# Reading a Nanobody Interface on an ACD6-like Protein

Our target is an ACCELERATED CELL DEATH 6-like protein from the cattail Typha angustifolia, or possibly just one domain of it. The site is a helical surface that mixes charged and hydrophobic side chains.

Target sequence: MRKKLFKLAMQDKWEEVIEIYKNNPQVQGENLTRAKGTTLHVAISAGKEDVALQLLLEVSKENVEKILKTKNETLSTPLHVAASHGMHRACWNMAERCPTLVTTERNRRGETPLFTAARHGKEDAFFALERWVQRVNPPPKDMRKRDVTHCRREEDGNSILHFAILGEYLGLANEIIEL

The binder is a 126-residue nanobody, numbered sequentially along its chain rather than by an antibody scheme.

Starting sequence: DVQLVESGGGLVQAGGSLRLSCAASGFTFSDYSMYWGRQAPGKGREWVSGIDAFRGTTAYASSVKGRFTISRDNAKNTLYLQMNNLKPEDTALYYCVKAKFYDDELTEKGLNLAYWGQGTQVTVSS

The predicted pose of the binder on its target:
């Protein structure tokens, strides 16, 4: 089953991948290859955000946390990969299904998905995830943190990381330093 | 569970006006793009209008632009469609539509994966 799914994905036959995924819940949490991760990881890495969203629809409420916490070879969840690719829709929708993903799961570099978006300079993905951080762990009512949205005017990941260090993401910056 | 309940349909003469409402529940209304769709007798479902979640940006099908106005009240979890200068070809079952996913796409592509309400009938007599 896993080899068939991977082969179909490599052939860009995503409609067939979605159908098999829907009908075989047991495969949803399985790595298709050791390096590439689950079907969600593979779709996201292939740049297929709409496919990833359709796959997410087929994940039951009972299984969603386990499946979205499954890690590939780099210890990255599907949300880490979506964050690194700037897939803000995928980021939002996975965070909605499992909000703790945004701040608790760390990849091999010790990064949360929020941090990964910042390091890759993916502004829309970063702010999609940051809104979920605010809902899970609301910041103090310090308007300066919200007003540092000026980081959107800088085009590299250092600017976003700098905003994380200077603003409401100081804990994230400290964790990077400790690594 | 997502629930979308349309109201405000009815029989109206050509040139008249109606205001449709959609009461939404089972999700965080203010996070999602919302749409109106319709289905005329014997035809497929057609995108009418969309409104985004955060900026209030709107889009309209060319057949209704300038006559219909989509709006939302996030405090009341309610979507609206003001329909002016109604024509017999506007006769249809009108649906409130929510994208299944967060999406900033306002055109008919936003309807590809969506929840549809039960609809409210609008009949425009000549």
């Amino acid at each position: 089953m896993r080899k068939k799914l991977f082969k179909l994905a490599m052939q860009d036959k995503w409609e067939e991948v979605i159908e098999i995924y829907k009908n075989n819940p047991q495969v949803q949490g399985e790595n298709l290859t050791r390096a590439k991760g689950t079907t969600l990881h593979v779709a996201i890495s292939a740049g297929k955000e709409d496919v990833a969203l359709q796959l997410l629809l087929e994940v039951s409420k009972e299984n969603v946390e386990k499946i979205l916490k499954t890690k590939n070879e780099t210890l990255s969840t599907p949300l880490h990969v979506a964050a690194s690719h700037g897939m803000h829709r995928a980021c939002w929708n996975m965070a909605e299904r499992c909000p703790t993903l945004v701040t608790t799961e760390r990849n091999r570099r010790g990064e949360t998905p929020l941090f990964t978006a910042a390091r890759h300079g993916k502004e829309d993905a970063f702010f999609a995830l940051e809104r979920w951080v605010q809902r899970v762990n609301p910041p103090p009512k310090d308007m300066r943190k919200r007003d540092v949205t000026h980081c959107r005017r800088e085009e590299d990941g250092n600017s976003i990381l700098h905003f994380a260090i200077l603003g409401e993401y100081l804990g994230l910056a400290n964790e990077i330093i400790e690594l | 569970d997502v629930q979308l309940v349309e109201s405000g349909g009815g029989l109206v003469q050509a040139g008249g006006s109606l205001r449709l409402s959609c009461a939404a529940s089972g999700f965080t209304f203010s996070d999602y793009s919302m749409y109106w769709g319709r289905q005329a007798p014997g035809k497929g479902r057609e995108w009418v209008s969309g409104i985004d979640a955060f900026r209030g940006t709107t889009a309209y099908a060319s057949s209704v632009k300038g006559r219909f106005t989509i709006s939302r009240d996030n405090a009341k979890n309610t979507l609206y469609l003001q329909m002016n200068n109604l024509k017999p070809e506007d006769t249809a079952l009108y649906y409130c539509v929510k994208a299944k996913f967060y999406d900033d796409e306002l055109t008919e592509k936003g309807l590809n994966l969506a929840y549809w309400g039960q609809g409210t009938q609008v009949t425009v007599s000549s």

Every structure and binding effect here is computed, and none is measured. Each variant adds one substitution to the running best, initially this starting design, and is compared with it.

## 1. Position 31, D to W

Does changing D to W at position 31 leave binding intact?

Prediction: No, it impairs binding.

In CDR1, the binder's D31 rests against target W92 and forms a salt bridge with target R135. Tryptophan removes the charge and adds bulk, and either could matter. The variant has no reliable pose, so we cannot read its new contacts.

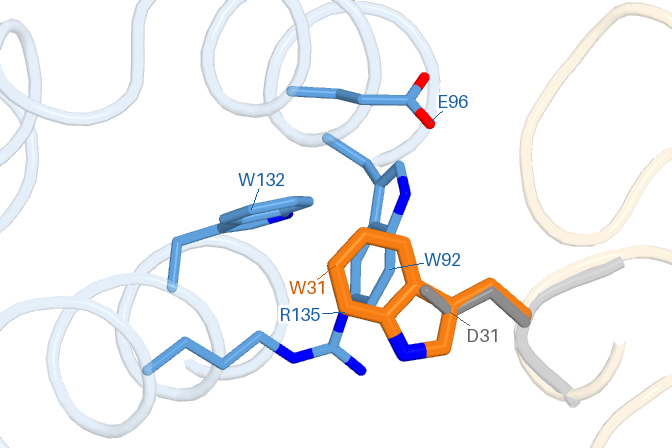
D to W at position 31, laid onto the earlier design's pose near W92, E96, W132 and R135, with the old side chain gray, the new one orange and target residues blue. Dashes in these pictures mark polar contacts in a single prediction; the text follows the consensus of the predictions, so the two can differ.

## 2. Position 32, Y to F

Suppose we change Y to F at position 32. What happens to binding?

Prediction: Probably little change at all.

The binder's Y32, also in CDR1, hydrogen-bonds to target E96. Phenylalanine lacks the hydroxyl and leans on target W92 instead. Either the hydrogen bond is worth little or the packing compensates. We keep the starting design.

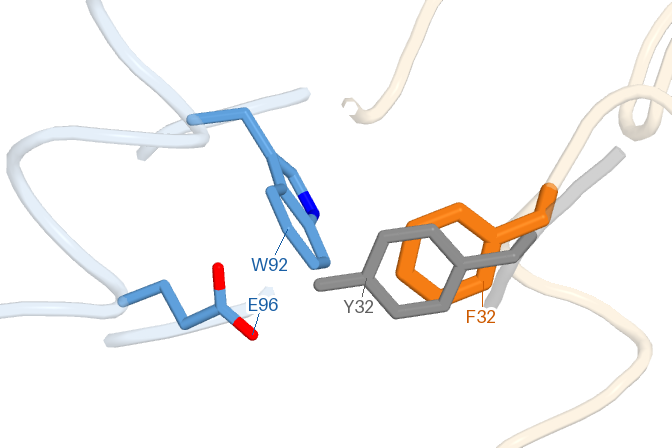
Y to F at position 32, with target W92 and E96.

## 3. Position 102, Y to M

What impact does Y to M at position 102 have on binding strength?

Prediction: Binding strength decreases.

In CDR3, the binder's Y102 lies against target R89 and W92, while its backbone hydrogen-bonds to target N93. With methionine, the docking becomes uncertain. A flexible chain may be a poor replacement for a flat ring.

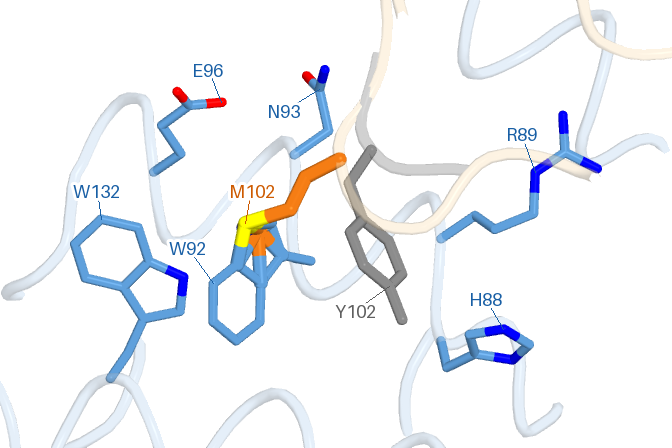
Y to M at position 102, with target residues including R89, W92 and N93.

## 4. Position 31, D to E

Does D to E at position 31 damage binding?

Prediction: It does; binding suffers.

Glutamate keeps the negative charge that pairs with target R135, yet no dependable pose emerges. It is one carbon longer, which suggests that the placement of the charge matters.

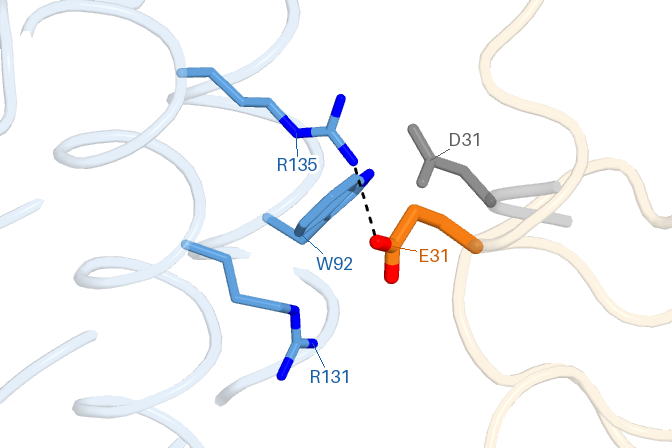
D to E at position 31, with target W92, R131 and R135.

## 5. Position 102, Y to L

If the running best acquires Y to L at position 102, which way does binding move?

Prediction: Downward, most likely.

Leucine is hydrophobic but offers no aromatic face to target R89 and W92. The model cannot place this variant with confidence, hinting that greasiness alone is insufficient.

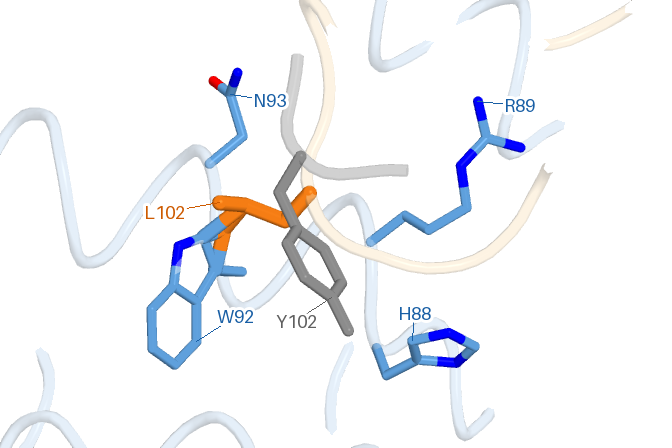
Y to L at position 102, with target H88, R89, W92 and N93.

## 6. Position 31, D to Q

Is D to Q at position 31 a gain-of-affinity substitution?

Prediction: No, it reduces affinity.

Glutamine can hydrogen-bond, but it is neutral and longer than aspartate. It cannot reproduce the salt bridge to target R135, and the pose is unresolved.

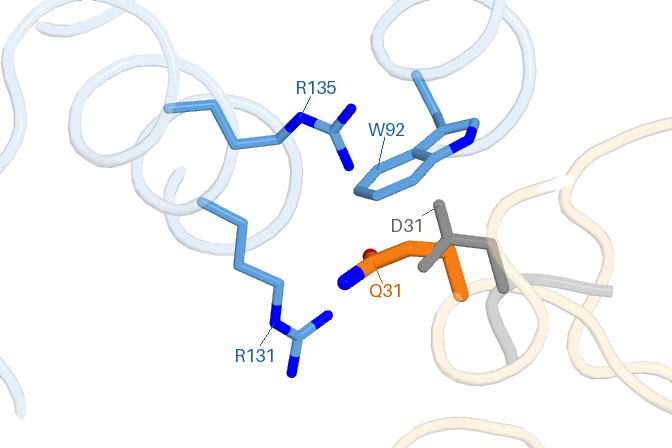
D to Q at position 31, with target W92, R131 and R135.

## 7. Position 102, Y to N

Does Y to N at position 102 leave binding intact?

Prediction: No, binding is impaired.

Small, polar asparagine yields no trustworthy pose. Like methionine and leucine, it retains the backbone that bonds to target N93, so the shared problem is probably the missing tyrosine side chain.

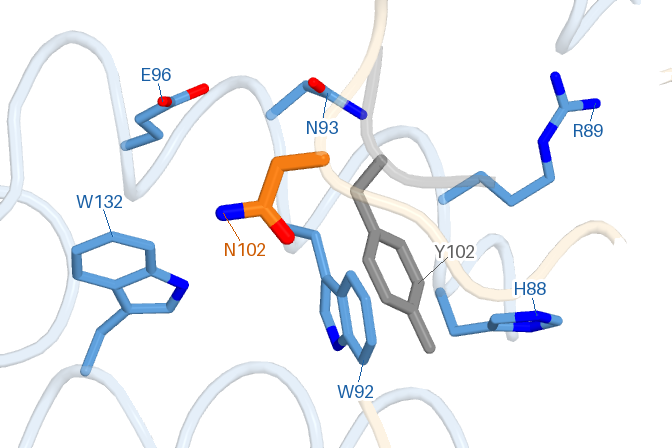
Y to N at position 102, with target residues including R89, W92 and N93.

## 8. Position 105, E to R

Suppose we introduce E to R at position 105. What happens to binding?

Prediction: It likely improves, by a large margin.

The binder's E105, in CDR3, has no consistent contact with the target. Arginine forms a salt bridge with target D50 and packs against target R89, despite their like charges. Removing an acid from near D50 may also help. This variant becomes the running best.

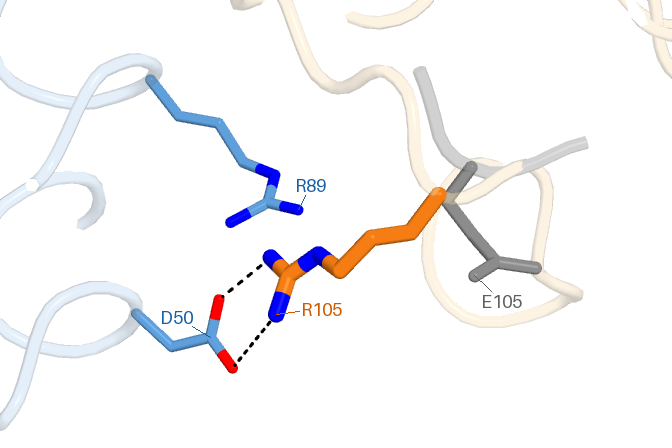
E to R at position 105, with target D50 and R89.

## 9. Position 102, Y to L alongside R105

With R105 in the binder, how does Y to L at position 102 affect binding strength?

Prediction: Binding strength decreases sharply.

Tyrosine still touches target R89, W92 and N93 in the running best, and leucine again leaves the docking uncertain. The new contacts at position 105 apparently cannot make up for the ring.

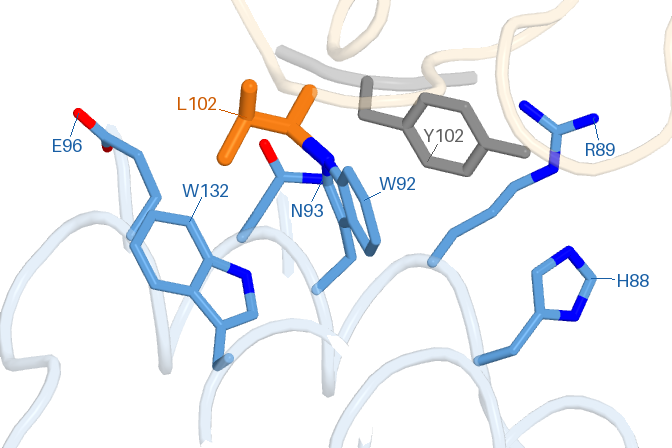
Y to L at position 102, with target residues including H88, R89, W92 and N93.

## 10. Position 103, D to W

Does D to W at position 103 damage binding?

Prediction: It does; binding suffers badly.

The binder's D103, in CDR3, forms a salt bridge with target R89. The tryptophan variant has no convincing pose. Lost charge, crowding or a distorted loop could each be responsible.

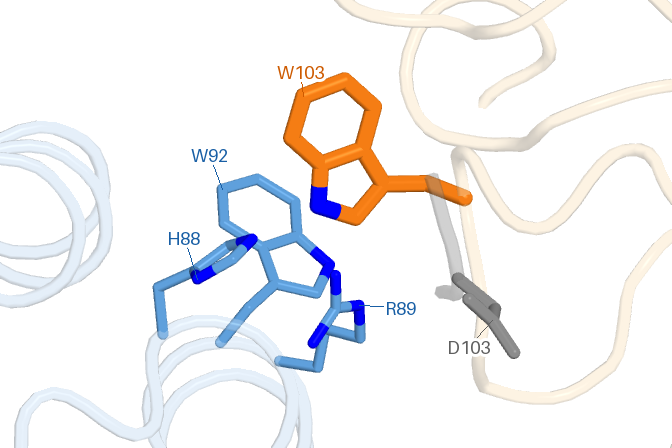
D to W at position 103, laid onto the earlier design's pose near target H88, R89 and W92.

## 11. Position 31, D to L

If the running best acquires D to L at position 31, where does binding go?

Prediction: Downward, most likely.

Leucine packs against target W92, W132 and R135. Elsewhere, binder T28 gains packing and a hydrogen bond with R135, and binder F54 reaches target F127. These additions seem not to repay the loss of aspartate's salt bridge.

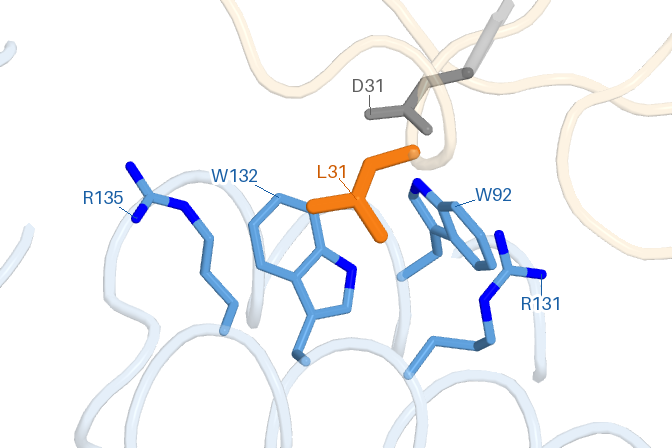
D to L at position 31, with target W92, R131, W132 and R135.

## 12. Position 31, D to R

Is D to R at position 31 a gain-of-affinity substitution?

Prediction: No, affinity falls.

Arginine lies against target W92 and W132 but brings a positive charge close to target R135, probably turning attraction into repulsion. No replacement tried here preserves both aspartate's charge and its short reach.

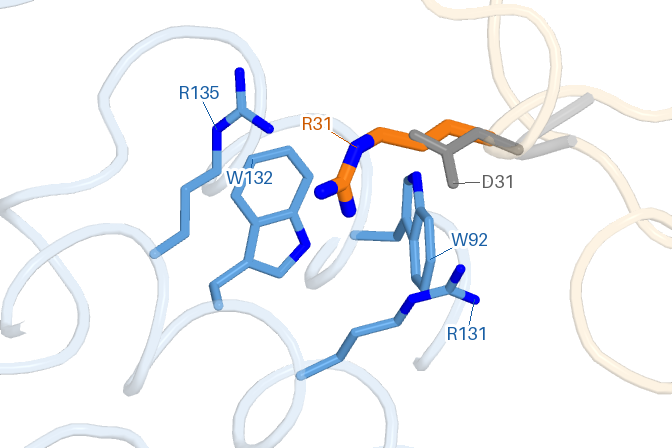
D to R at position 31, with target W92, R131, W132 and R135.

## 13. Position 104, D to H

Does D to H at position 104 leave binding intact?

Prediction: No, it impairs binding severely.

In the running best, CDR3's D104 packs against and hydrogen-bonds to target H88, and forms a salt bridge with target R89. Histidine is larger and lacks the negative charge, and the variant has no reliable pose.

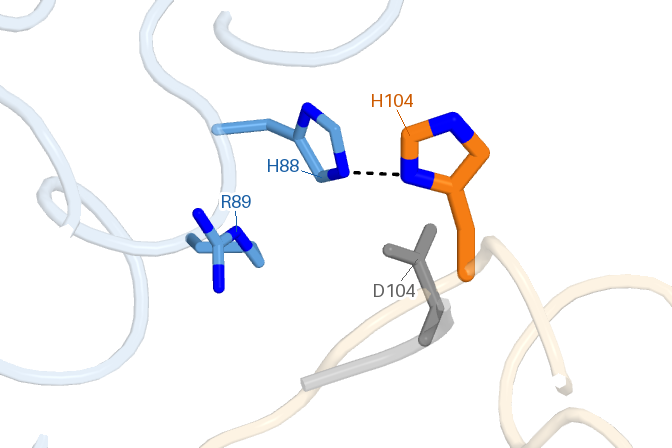
D to H at position 104, with target H88 and R89.

## 14. Position 104, D to S

Suppose we try D to S at position 104. What happens to binding?

Prediction: It probably weakens a great deal.

Serine keeps a hydrogen bond to target H88 but loses the packing there and the salt bridge to target R89. Binder D103 now packs against R89, while binder R105 stops doing so. Since both a small and a large replacement falter, the missing charge is the likeliest explanation.

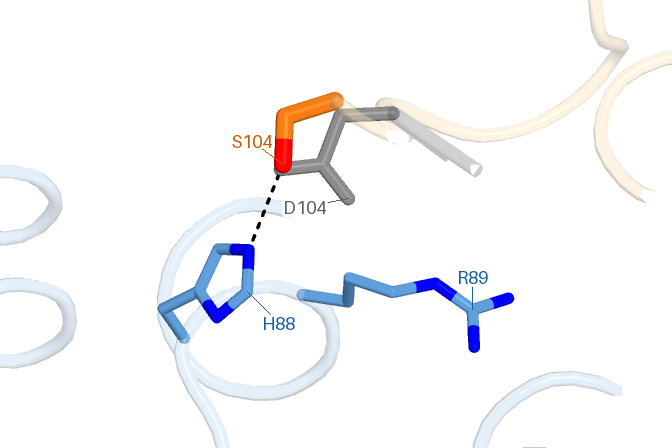
D to S at position 104, with target H88 and R89.

## 15. Position 32, Y to N

What impact does Y to N at position 32 have on binding strength?

Prediction: Binding strength increases.

The hydrogen bond to target E96 disappears, and asparagine makes no lasting target contact. As with phenylalanine, that bond looks dispensable, but the contacts do not explain the gain. This variant, carrying N32 and R105, becomes the running best.

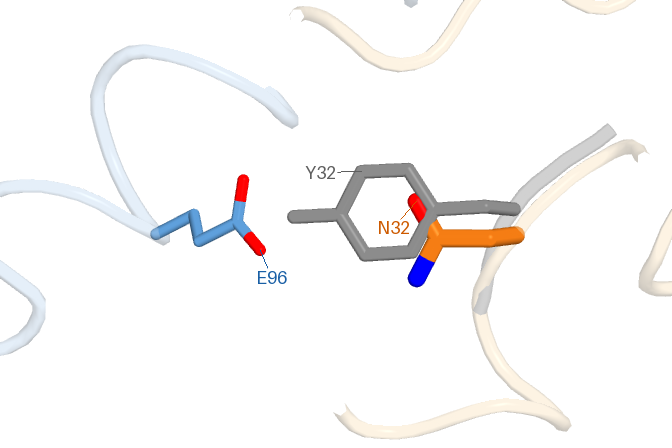
Y to N at position 32, with target E96.

## 16. Position 105, R to Y

Does R to Y at position 105 damage binding?

Prediction: It doesn't; binding improves.

Tyrosine trades the salt bridge with target D50 for a hydrogen bond and still packs against target R89, plausibly benefiting from the absence of charge repulsion. Meanwhile, binder D103 loses both its salt bridge with R89 and its unfavorable closeness to D50, and binder L113 shifts from target L57 to Q54. These changes may contribute too. We carry Y105 forward with N32.

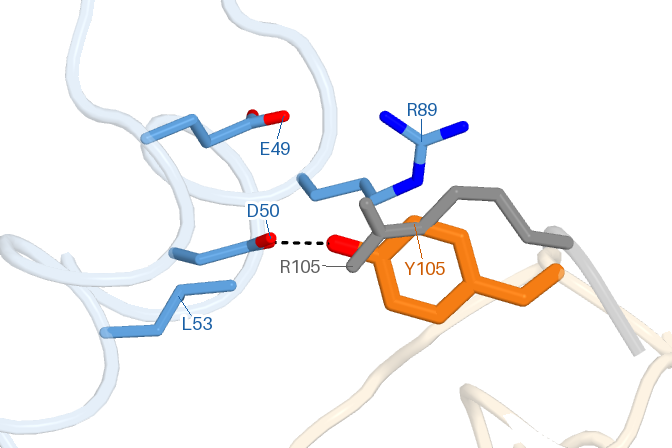
R to Y at position 105, with target E49, D50, L53 and R89.

## 17. Position 105, Y to L

If the running best acquires Y to L at position 105, which way does binding move?

Prediction: Steeply downward, most likely.

Leucine has no polar group for target D50 and no flat face for target R89, and the pose becomes uncertain. Arginine and tyrosine both offer a planar group and a hydrogen-bond donor, which may be what this position needs.

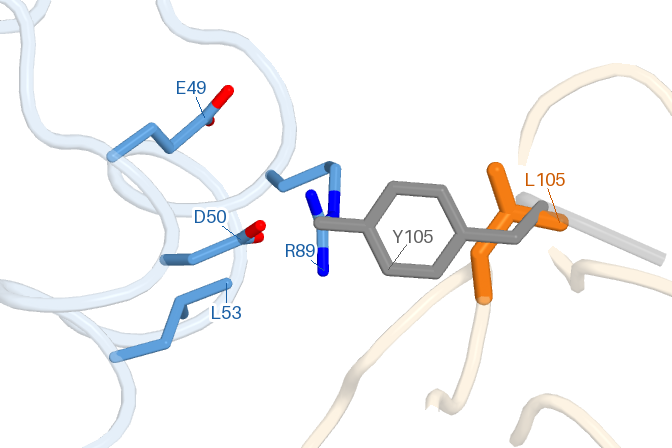
Y to L at position 105, with target E49, D50, L53 and R89.

## What this target wants

The overall best is variant 16, which differs from the start by Y to N at position 32 and E to Y at position 105. Its interface is confidently modelled, and its predicted binding is far better than the starting design's.

Final sequence: DVQLVESGGGLVQAGGSLRLSCAASGFTFSDNSMYWGRQAPGKGREWVSGIDAFRGTTAYASSVKGRFTISRDNAKNTLYLQMNNLKPEDTALYYCVKAKFYDDYLTEKGLNLAYWGQGTQVTVSS

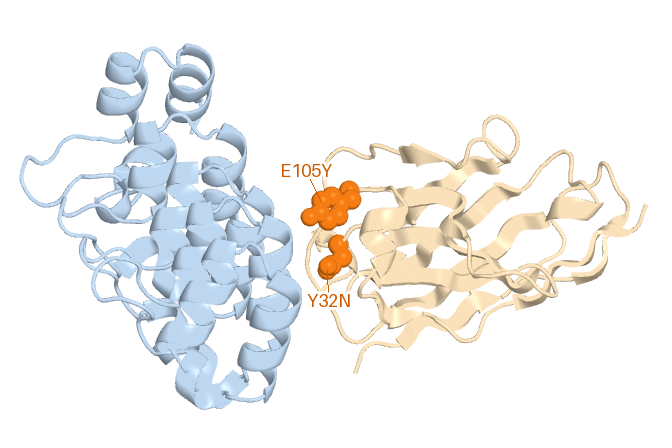
The whole final complex, with the target pale blue, the binder pale orange and side chains that differ from the start as orange spheres.

The predictions favor short acidic side chains at binder D31, facing target R135, and binder D104, facing target H88 and R89. They favor tyrosine at 102, against target R89 and W92, and at 105, where it reaches target D50 while covering R89. Position 32 does best with small, polar asparagine and needs no direct contact.

Other modelled contacts remain untested by substitution. Binder F54 meets target W92 and R131, F101 meets L53 and L57, K100 meets L57, and L113 meets Q54. Binder R55 and K109 form salt bridges with target D124 and D50, respectively.

The predictions argue against lengthening, neutralizing or reversing the charged side chain at 31, removing the ring at 102, placing tryptophan at 103, giving up the acid at 104, or using glutamate or leucine at 105. On this surface, they favor well-placed charges and flat rings over added hydrophobic contact alone.